# Mutations at the interface of a nanobody and fluoroacetyl-CoA thioesterase

The target was a bacterial fluoroacetyl-CoA thioesterase, with the sequence: MVDFARYIPPDASAETQRRVSKAMSVNPPRRPGGEVLSTPALVLVMERTCVRACQRYLPPGFTTVGYHLDVRHLAPLRMGEVVRVRARLEALEGNKLTFQVEAFGPNGQKIGEGIHRRAIIPIKG

The starting binder was a nanobody (VHH), with the sequence: QVQLVESGGGLVQAGGSLRLSCAASGRTDSILGMGWFRQAQGKEREFVATIRWVLGDTYYTNSVKGRFTISRDDATNTVYLQMNSLKPEDTAIYYCAARVRYSTRTPTDPDFYNYWGQGTQVTVSS

The two are predicted to dock like this:
């Protein structure tokens, strides 16, 4: 088995910023200007940030697939506001990566946090 | 670089309570977890409690389960140890620790942690 610890630094991390678009939003009360970041869209940015934290370090012929998410959506964020997402490697066990992921809105308010796990797999190619 | 400062230690009678605080400063955005260790005179430093920074999962040594509670405050980068039903055997210097990198060691191992505070004395009199 490949020793992935030779490639992935112990402090592997990444940050993503995204402005909340209408496509990323929900408005259940149907109020004018009531659009807020949806939980699925938040989770997608979190997952993509975890990929950014590790992908560039993988040896040739390898990629990752996600298989676990445990996320809390802690506060709303309005359409047009910027979500800042930070992923940090917490564990590497064999071919399994575990990330701590946090999301912040304006003024550093935490709007979400979670754990995401990915498996390193060969591309077969 | 992370700096850790403990406070809240002191003298208390058996059965009493204390709350320890550990404030983190510096590169606090790298913290993955924090914990408490203690060292009684003539003994090795031993694990007390740890908290994962995200989601707040906790783990305790058996002798403090049900009596001590570790918690965190994201806004102030502070971790707390609420110590209830204190016993003379809890007398020790209590050290705060933080980790900022993954490790193959376990959270009960002092080498799991990258930064340490100066310690605060807790004395429980009978």
């Amino acid at each position: 088995m490949v020793d992935f610890a030779r490639y992935i630094p112990p402090d592997a991390s990444a940050e993503t910023q995204r402005r909340v678009s209408k496509a990323m939003s929900v408005n259940p009360p149907r109020r004018p200007g009531g659009e807020v970041l949806s939980t699925p869209a938040l989770v997608l940015v979190m997952e993509r940030t975890c990929v950014r934290a590790c992908q560039r370090y993988l040896p040739p012929g390898f990629t990752t697939v996600g298989y676990h998410l445990d996320v809390r959506h802690l506060a709303p964020l309005r359409m047009g506001e910027v979500v800042r997402v930070r992923a940090r490697l917490e564990a590497l066990e064999g071919n399994k990566l575990t990330f701590q992921v946090e999301a912040f809105g304006p003024n550093g308010q935490k709007i979400g946090e979670g754990i995401h796990r990915r498996a390193i797999i060969p591309i077969k190619g | 670089q992370v700096q850790l400062v403990e406070s809240g230690g002191g003298l208390v009678q058996a059965g009493g309570s204390l709350r320890l605080s550990c404030a983190a400063s510096g590169r606090t955005d790298s913290i993955l977890g924090m914990g408490w260790f203690r060292q009684a005179q003539g003994k090795e430093r031993e694990f007390v409690a740890t908290i994962r920074w995200v989601l707040g999962d906790t783990y305790y040594t058996n002798s403090v389960k049900g009596r001590f509670t570790i918690s965190r405050d994201d806004a102030t980068n502070t971790v707390y140890l609420q110590m209830n039903s204190l016993k003379p055997e809890d007398t020790a210097i209590y050290y705060c620790a933080a980790r900022v990198r993954y490790s193959t060691r376990t959270p009960t191992d002092p080498d799991f942690y990258n930064y340490w505070g100066q310690g605060t004395q807790v004395t429980v009199s009978s």

The site lay mainly on the target's β-strands, taking in D70 and R72, the stretch from R86 to L92, Q100 to E102, E113 to I115, and R117. Beside these were the I8–D11 loop and the helical residue A5. In the starting complex, the backbone of the nanobody's CDR1 hydrogen-bonded to target R88 and Q100. CDR2 lay across the strands and formed a salt bridge with target E90, while CDR3 reached target P10 and L89 to L92.

All structures and outcomes described here were predicted by computation, and none was measured in an assay. Residues are numbered sequentially along each chain, without an antibody numbering scheme. Each trial was built on and compared with the best design so far, called the incumbent.

## Trial 1: D29→G and L32→W

The CDR1 mutations D29→G and L32→W were together predicted to be severely harmful, and the starting design remained the incumbent. Binder D29 had hydrogen-bonded through its backbone to target R88, while L32 had rested against R88 and Q100 and made a backbone hydrogen bond to the latter. The variant could not be placed on the target with confidence. Glycine may have loosened the loop, or tryptophan may have been too bulky, but the effects could not be separated.

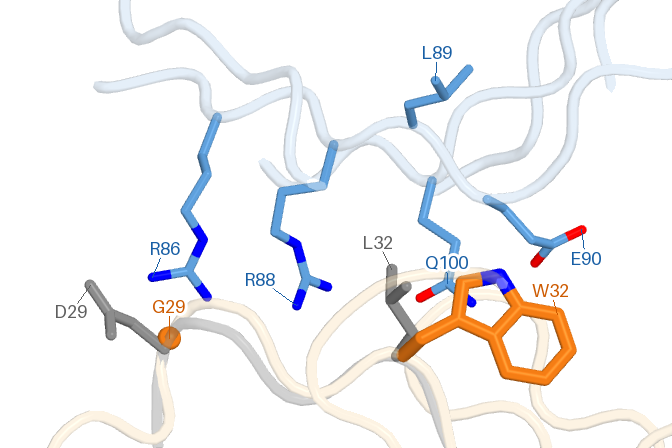
L32→W and D29→G near target R86, R88, L89, E90 and Q100, with the variant laid onto the earlier pose; old side chains are gray, new ones orange and target residues blue. Throughout, dashed lines are the polar contacts of just the one model drawn; a bond that most other predictions lack is treated as absent in the text.

## Trial 2: I31→V and L55→I

Pairing I31→V in CDR1 with L55→I in CDR2 was predicted to be strongly deleterious, and the pair was discarded. Binder I31 had made a backbone hydrogen bond to target R88. L55 had lain against target D70, R72 and E113 to I115, its backbone bonding to R72 and E113. No reliable pose emerged for the variant. Both substitutions were chemically mild, and the earlier contacts did not explain so large a loss.

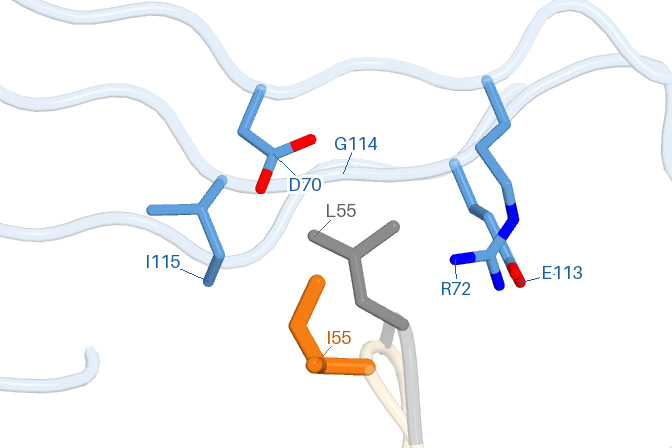
L55→I beside target D70, R72, E113, G114 and I115.

## Trial 3: R52→L

On its own, R52→L in CDR2 was predicted to be very harmful and was rejected. The binder's arginine had formed a salt bridge with target E90 and leaned against I115, despite the like charge of target R117 nearby. With leucine, the binding mode became uncertain. Leucine offers a nonpolar surface but cannot pair with a carboxylate, which suggested that the arginine's charged tip helped to anchor the nanobody.

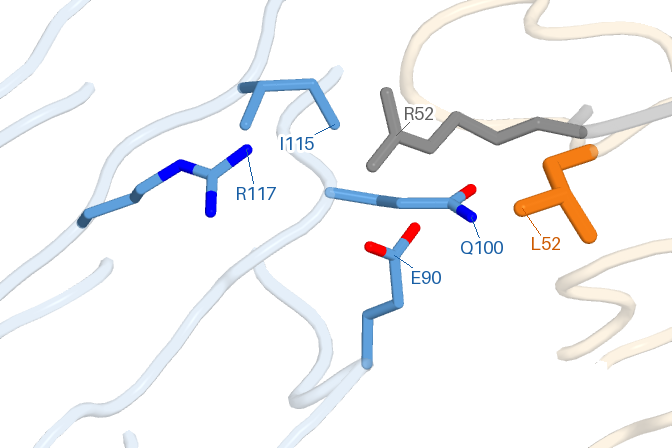
R52→L near target E90, Q100, I115 and R117, with the variant superimposed on the earlier pose.

## Trial 4: R52→K and V54→I

A strongly deleterious effect was predicted for R52→K with V54→I, both in CDR2, so the incumbent stood. Binder V54 had sat against target Q100, E102, E113 and G114, with a backbone hydrogen bond to Q100. The variant had no dependable pose, although lysine preserved the charge at position 52. Lysine may have lacked the reach and hydrogen-bonding geometry to engage target E90, or isoleucine may have crowded the space that valine filled.

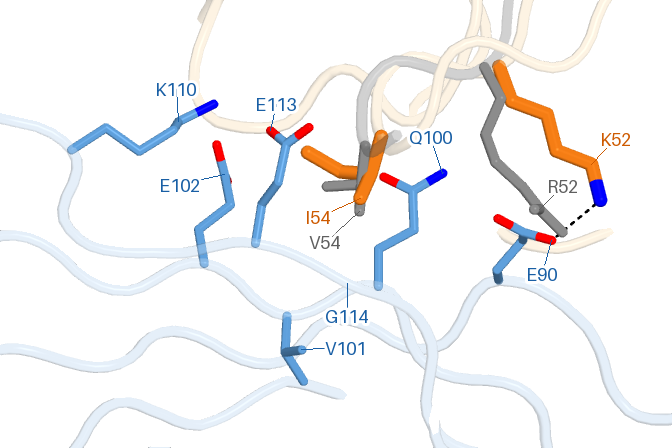
V54→I and R52→K among target E90, Q100, V101, E102, K110, E113 and G114.

## Trial 5: L32→S

L32→S in CDR1 was predicted to be highly harmful and was not kept. Serine retained the backbone hydrogen bond to target Q100 but gave up leucine's packing against R88 and Q100. Elsewhere, binder S30 lost its backbone bond to target R88, and V54 lost contact with target G114. The leucine side chain therefore appeared to help seat both CDR1 and CDR2, probably by covering the aliphatic stems of these long polar target residues.

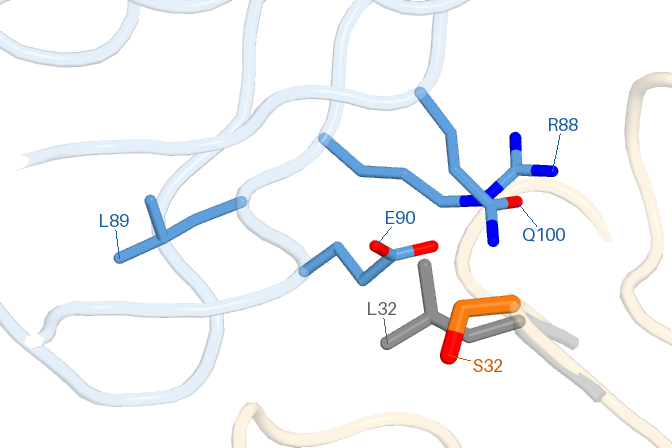
L32→S next to target R88, L89, E90 and Q100.

## Trial 6: D57→K and R101→Y

Together, D57→K in CDR2 and R101→Y in CDR3 were predicted to be beneficial, and the variant became the incumbent. Binder position 57 had no persistent target contact before or after. At position 101, arginine had touched target P10, whereas tyrosine covered both P10 and D11. Binder Y102 gained packing on target I8, and S103 gained a main-chain hydrogen bond with target E90, although L55 lost its bond to target R72. Aromatic rings pack well against proline, making tyrosine a plausible source of the gain, but the charge reversal at 57 may also have contributed.

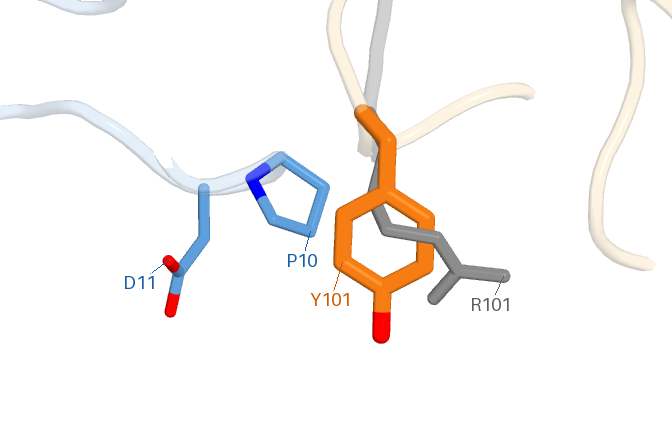
R101→Y beside target P10 and D11.

## Trial 7: R52→W

The CDR2 mutation R52→W was predicted to be severely deleterious and was dropped. The nanobody adopted a different pose. Where arginine had engaged target E90 and I115, tryptophan lay against target I8, P9 and P10 and hydrogen-bonded to the backbone of A5 and I8. These new contacts evidently did not compensate for the original arrangement, supporting the inference that R52 helped to fix the binder's orientation.

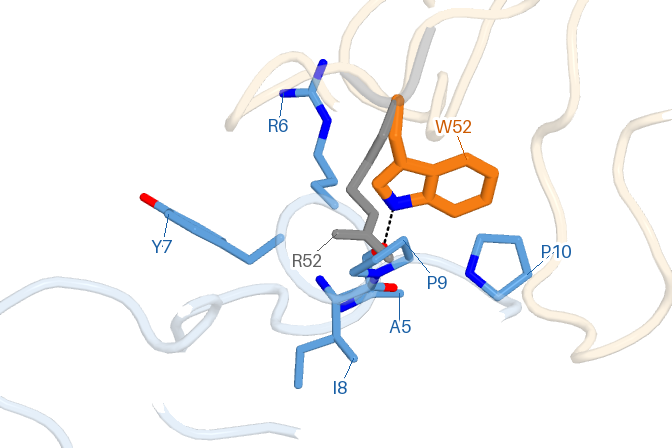
R52→W near target A5 to P10, with the old binder laid onto the new pose.

## Trial 8: R52→Y and V54→I

Combining R52→Y and V54→I in CDR2 was predicted to be very harmful, leaving the incumbent unchanged. No trustworthy pose was obtained. Tyrosine could not reproduce the salt bridge to target E90, and isoleucine added bulk where valine had met target Q100, E102, E113 and G114. Since replacing R52 alone had already been enough to cause large losses, this result said little about V54→I.

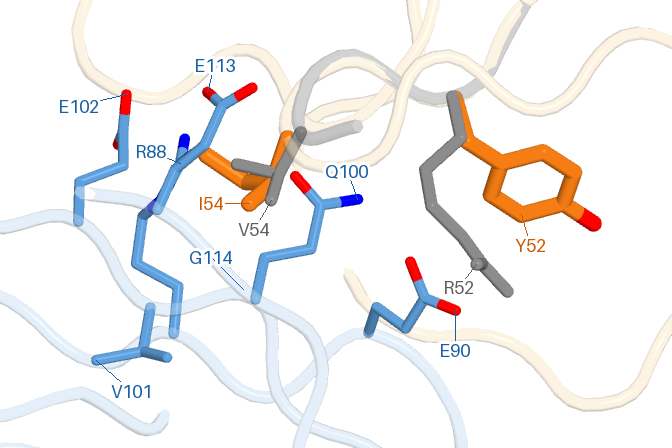
V54→I and R52→Y near target R88, E90, Q100 to E102, E113 and G114, with the variant overlaid on the earlier pose.

## Trial 9: R99→K

R99→K in CDR3 was predicted to be helpful and was carried forward in the new incumbent. Both side chains hydrogen-bonded to the backbone of target E90, but lysine packed against that residue where arginine had formed a salt bridge. Binder D29 gained a backbone hydrogen bond to target R86. Meanwhile, binder L32 lost a contact with target E90, and the binder's framework R72 lost a salt bridge with target E113. An improvement despite lost ion pairs suggested that fit mattered more here, with the slimmer lysine perhaps settling more easily beside E90.

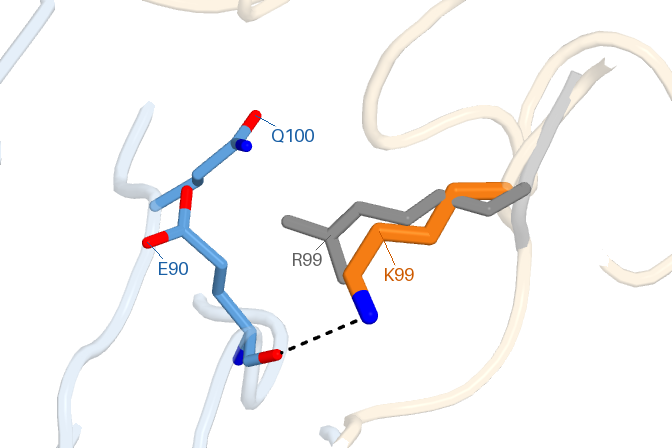
R99→K beside target E90 and Q100.

## Trial 10: R52→K and Y101→W

For R52→K in CDR2 with Y101→W in CDR3, the predicted effect was strongly deleterious, and neither was retained. Binder R52 had paired with target E90, and Y101 had covered target P10 and D11, but the variant's position could not be established. Lysine at 52 had now accompanied a large loss with two different partner mutations. This pointed to a need for arginine itself, although R52→K was never tested alone and tryptophan may have added to the damage.

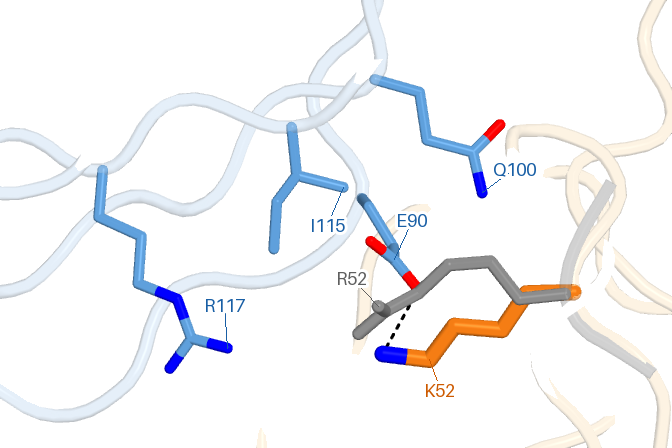
R52→K near target E90, Q100, I115 and R117.

## Trial 11: L55→A

Shortening a CDR2 side chain with L55→A was predicted to be neutral, and the incumbent kept its leucine. That leucine had contacted target D70, R72 and E113 to I115, with a backbone hydrogen bond to E113, whereas alanine merely grazed E113. Extensive contact thus did not imply a large contribution, perhaps because leucine gained little from this heavily charged patch. The loss in trial 2 was therefore unlikely to reflect missing leucine contacts alone, leaving isoleucine's branched shape or I31→V as possible causes.

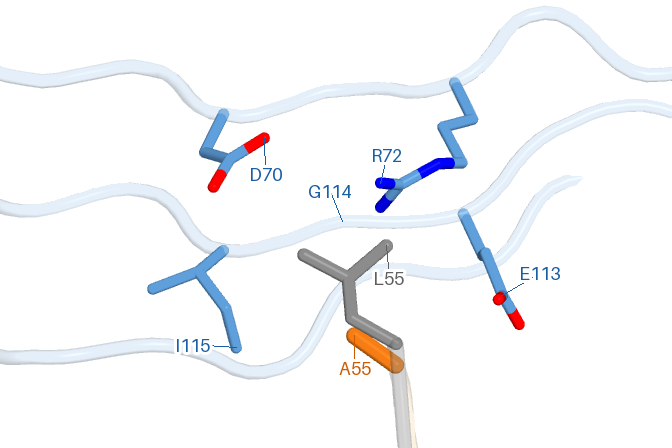
L55→A beside target D70, R72, E113, G114 and I115.

## Trial 12: L32→F

In CDR1, L32→F was predicted to be harmful and was set aside. Phenylalanine preserved leucine's contacts with target R88 and Q100 and extended them to L89 and E90, while binder V54 gained contact with target I115. However, the backbone hydrogen bonds from binder D29 to target R88 and from V54 to target Q100 disappeared, as did the packing of K99 on target E90. The larger ring seemed to win its contacts by displacing its neighbours.

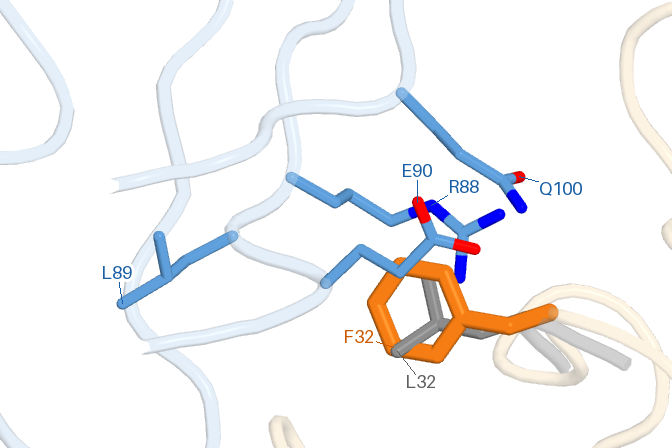
L32→F against target R88, L89, E90 and Q100.

## Trial 13: K99→R and Y101→F

The CDR3 pair K99→R and Y101→F was predicted to be deleterious, so K99 and Y101 stayed. Arginine kept the hydrogen bond to the backbone of target E90 but lost lysine's packing, and phenylalanine touched target P10 and D11 as tyrosine had. Binder L32 regained contact with target E90, and framework D74 came near the like-charged target E113. Backbone bonds from binder D29 to target R86 and from S103 to target L92 were lost. The result agreed with the preference for lysine in trial 9, leaving the value of the tyrosine hydroxyl unresolved.

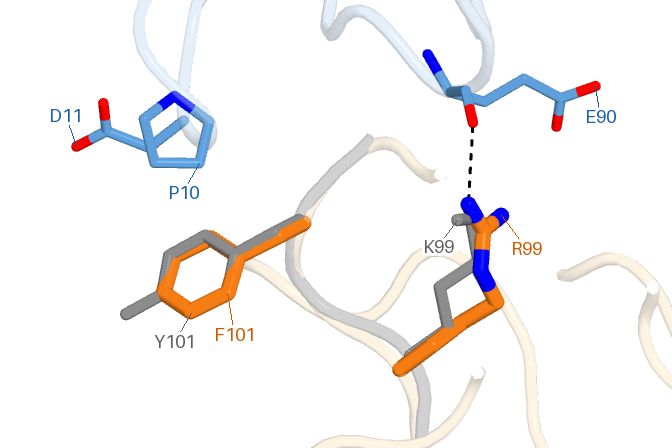
Y101→F and K99→R near target P10, D11 and E90.

## Trial 14: S30→G and L32→I

A harmful effect was predicted for S30→G with L32→I in CDR1, and the incumbent was retained. Binder S30 had hydrogen-bonded through its backbone to target R88, which glycine only brushed. Isoleucine maintained the contacts with target R88 and Q100 and added one with E90. A more flexible backbone may have cost the bond to R88, though a poorer fit of isoleucine could not be excluded.

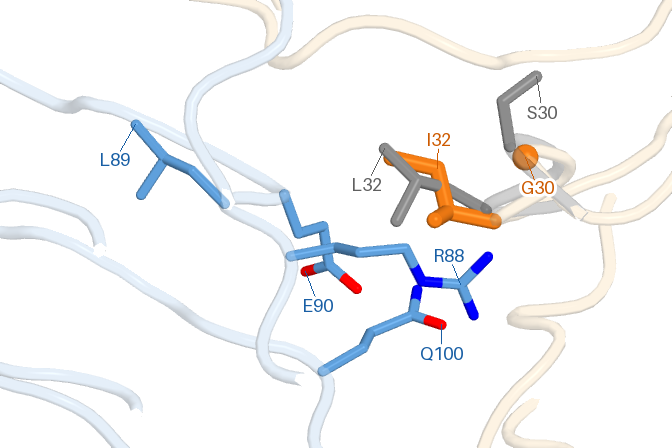
L32→I and S30→G beside target R88, L89, E90 and Q100.

## Trial 15: Y102→L

Y102→L in CDR3 was predicted to be deleterious and was not adopted. Tyrosine had lain between the target's I8–P10 segment and its strand residues L89, E90 and L92, with a side-chain hydrogen bond to the backbone of I8. Leucine kept the main-chain bond with P10 and much of the packing, and it reached A91, while binder V54 gained contact with target I115. It lost P9, E90 and the hydrogen bond to I8, suggesting that this niche suited an aromatic ring with a polar tip.

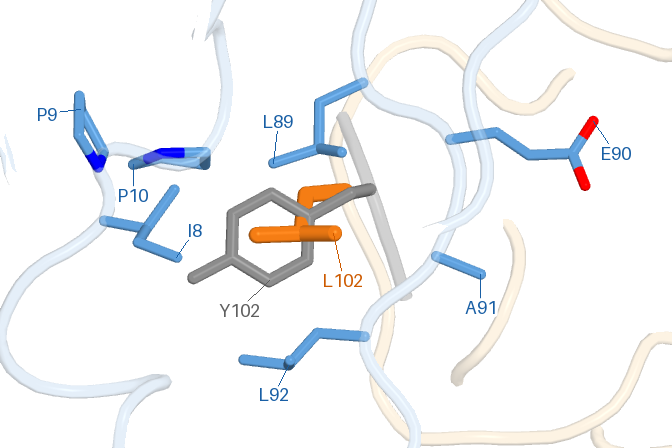
Y102→L among target I8, P9, P10 and L89 to L92.

## Trial 16: W53→K and T106→P

W53→K in CDR2 and T106→P in CDR3 were jointly predicted to be helpful, and both entered the incumbent. Tryptophan had made only marginal contact with target Q100. Lysine formed a salt bridge with target E102, despite lying near the positive R86 and R88, and binder R52 gained packing on Q100. Neither residue at binder position 106 contacted the target consistently. The new ion pair offered one explanation and a stiffening of CDR3 by proline another, but neither mutation was tested alone.

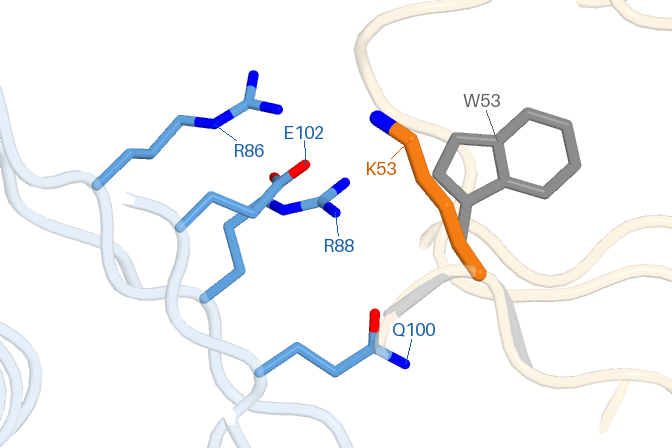
W53→K near target R86, R88, Q100 and E102.

## The final design and the preferences of the site

The best design overall carried W53→K, D57→K, R99→K, R101→Y and T106→P. It was predicted to be a large improvement on the start, with a confidently modelled interface.

Its sequence was: QVQLVESGGGLVQAGGSLRLSCAASGRTDSILGMGWFRQAQGKEREFVATIRKVLGKTYYTNSVKGRFTISRDDATNTVYLQMNSLKPEDTAIYYCAAKVYYSTRPPTDPDFYNYWGQGTQVTVSS

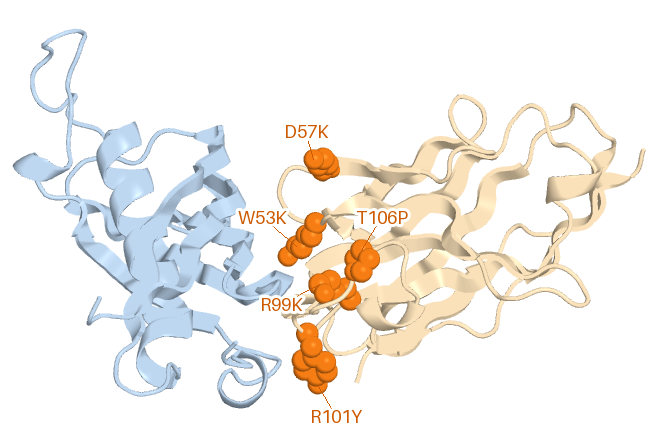
The whole final complex, with the target in pale blue, the binder in pale orange and side chains that differ from the start as orange spheres.

The predictions favored a binder organized around target E90, with arginine at binder position 52 pairing with its carboxylate and lysine at 99 bonding to its backbone. In CDR1 they favored a backbone able to hydrogen-bond to target R86 and R88, and a medium-sized hydrophobic residue, leucine, at 32 against target R88 and Q100. In CDR3 they favored tyrosine at 102 between the target's proline-containing loop and its strand, with S103 making main-chain bonds to target E90 and L92. Tyrosine at 101 over target P10 and lysine at 53 facing target E102 also belonged to improved designs, although each arrived with a second mutation.

The changes to avoid, on these predictions, were replacing binder R52, shrinking or enlarging L32, and exchanging Y102 for leucine. Glycine at 29 or 30, valine at 31 and isoleucine at 32, 54 or 55 warranted caution, having appeared only in unfavorable pairs. Binder position 55 tolerated alanine, so bulk there seemed dispensable. Overall, the predictions favored side chains that fitted without disturbing the surrounding backbone hydrogen bonds over those that simply touched more of the target.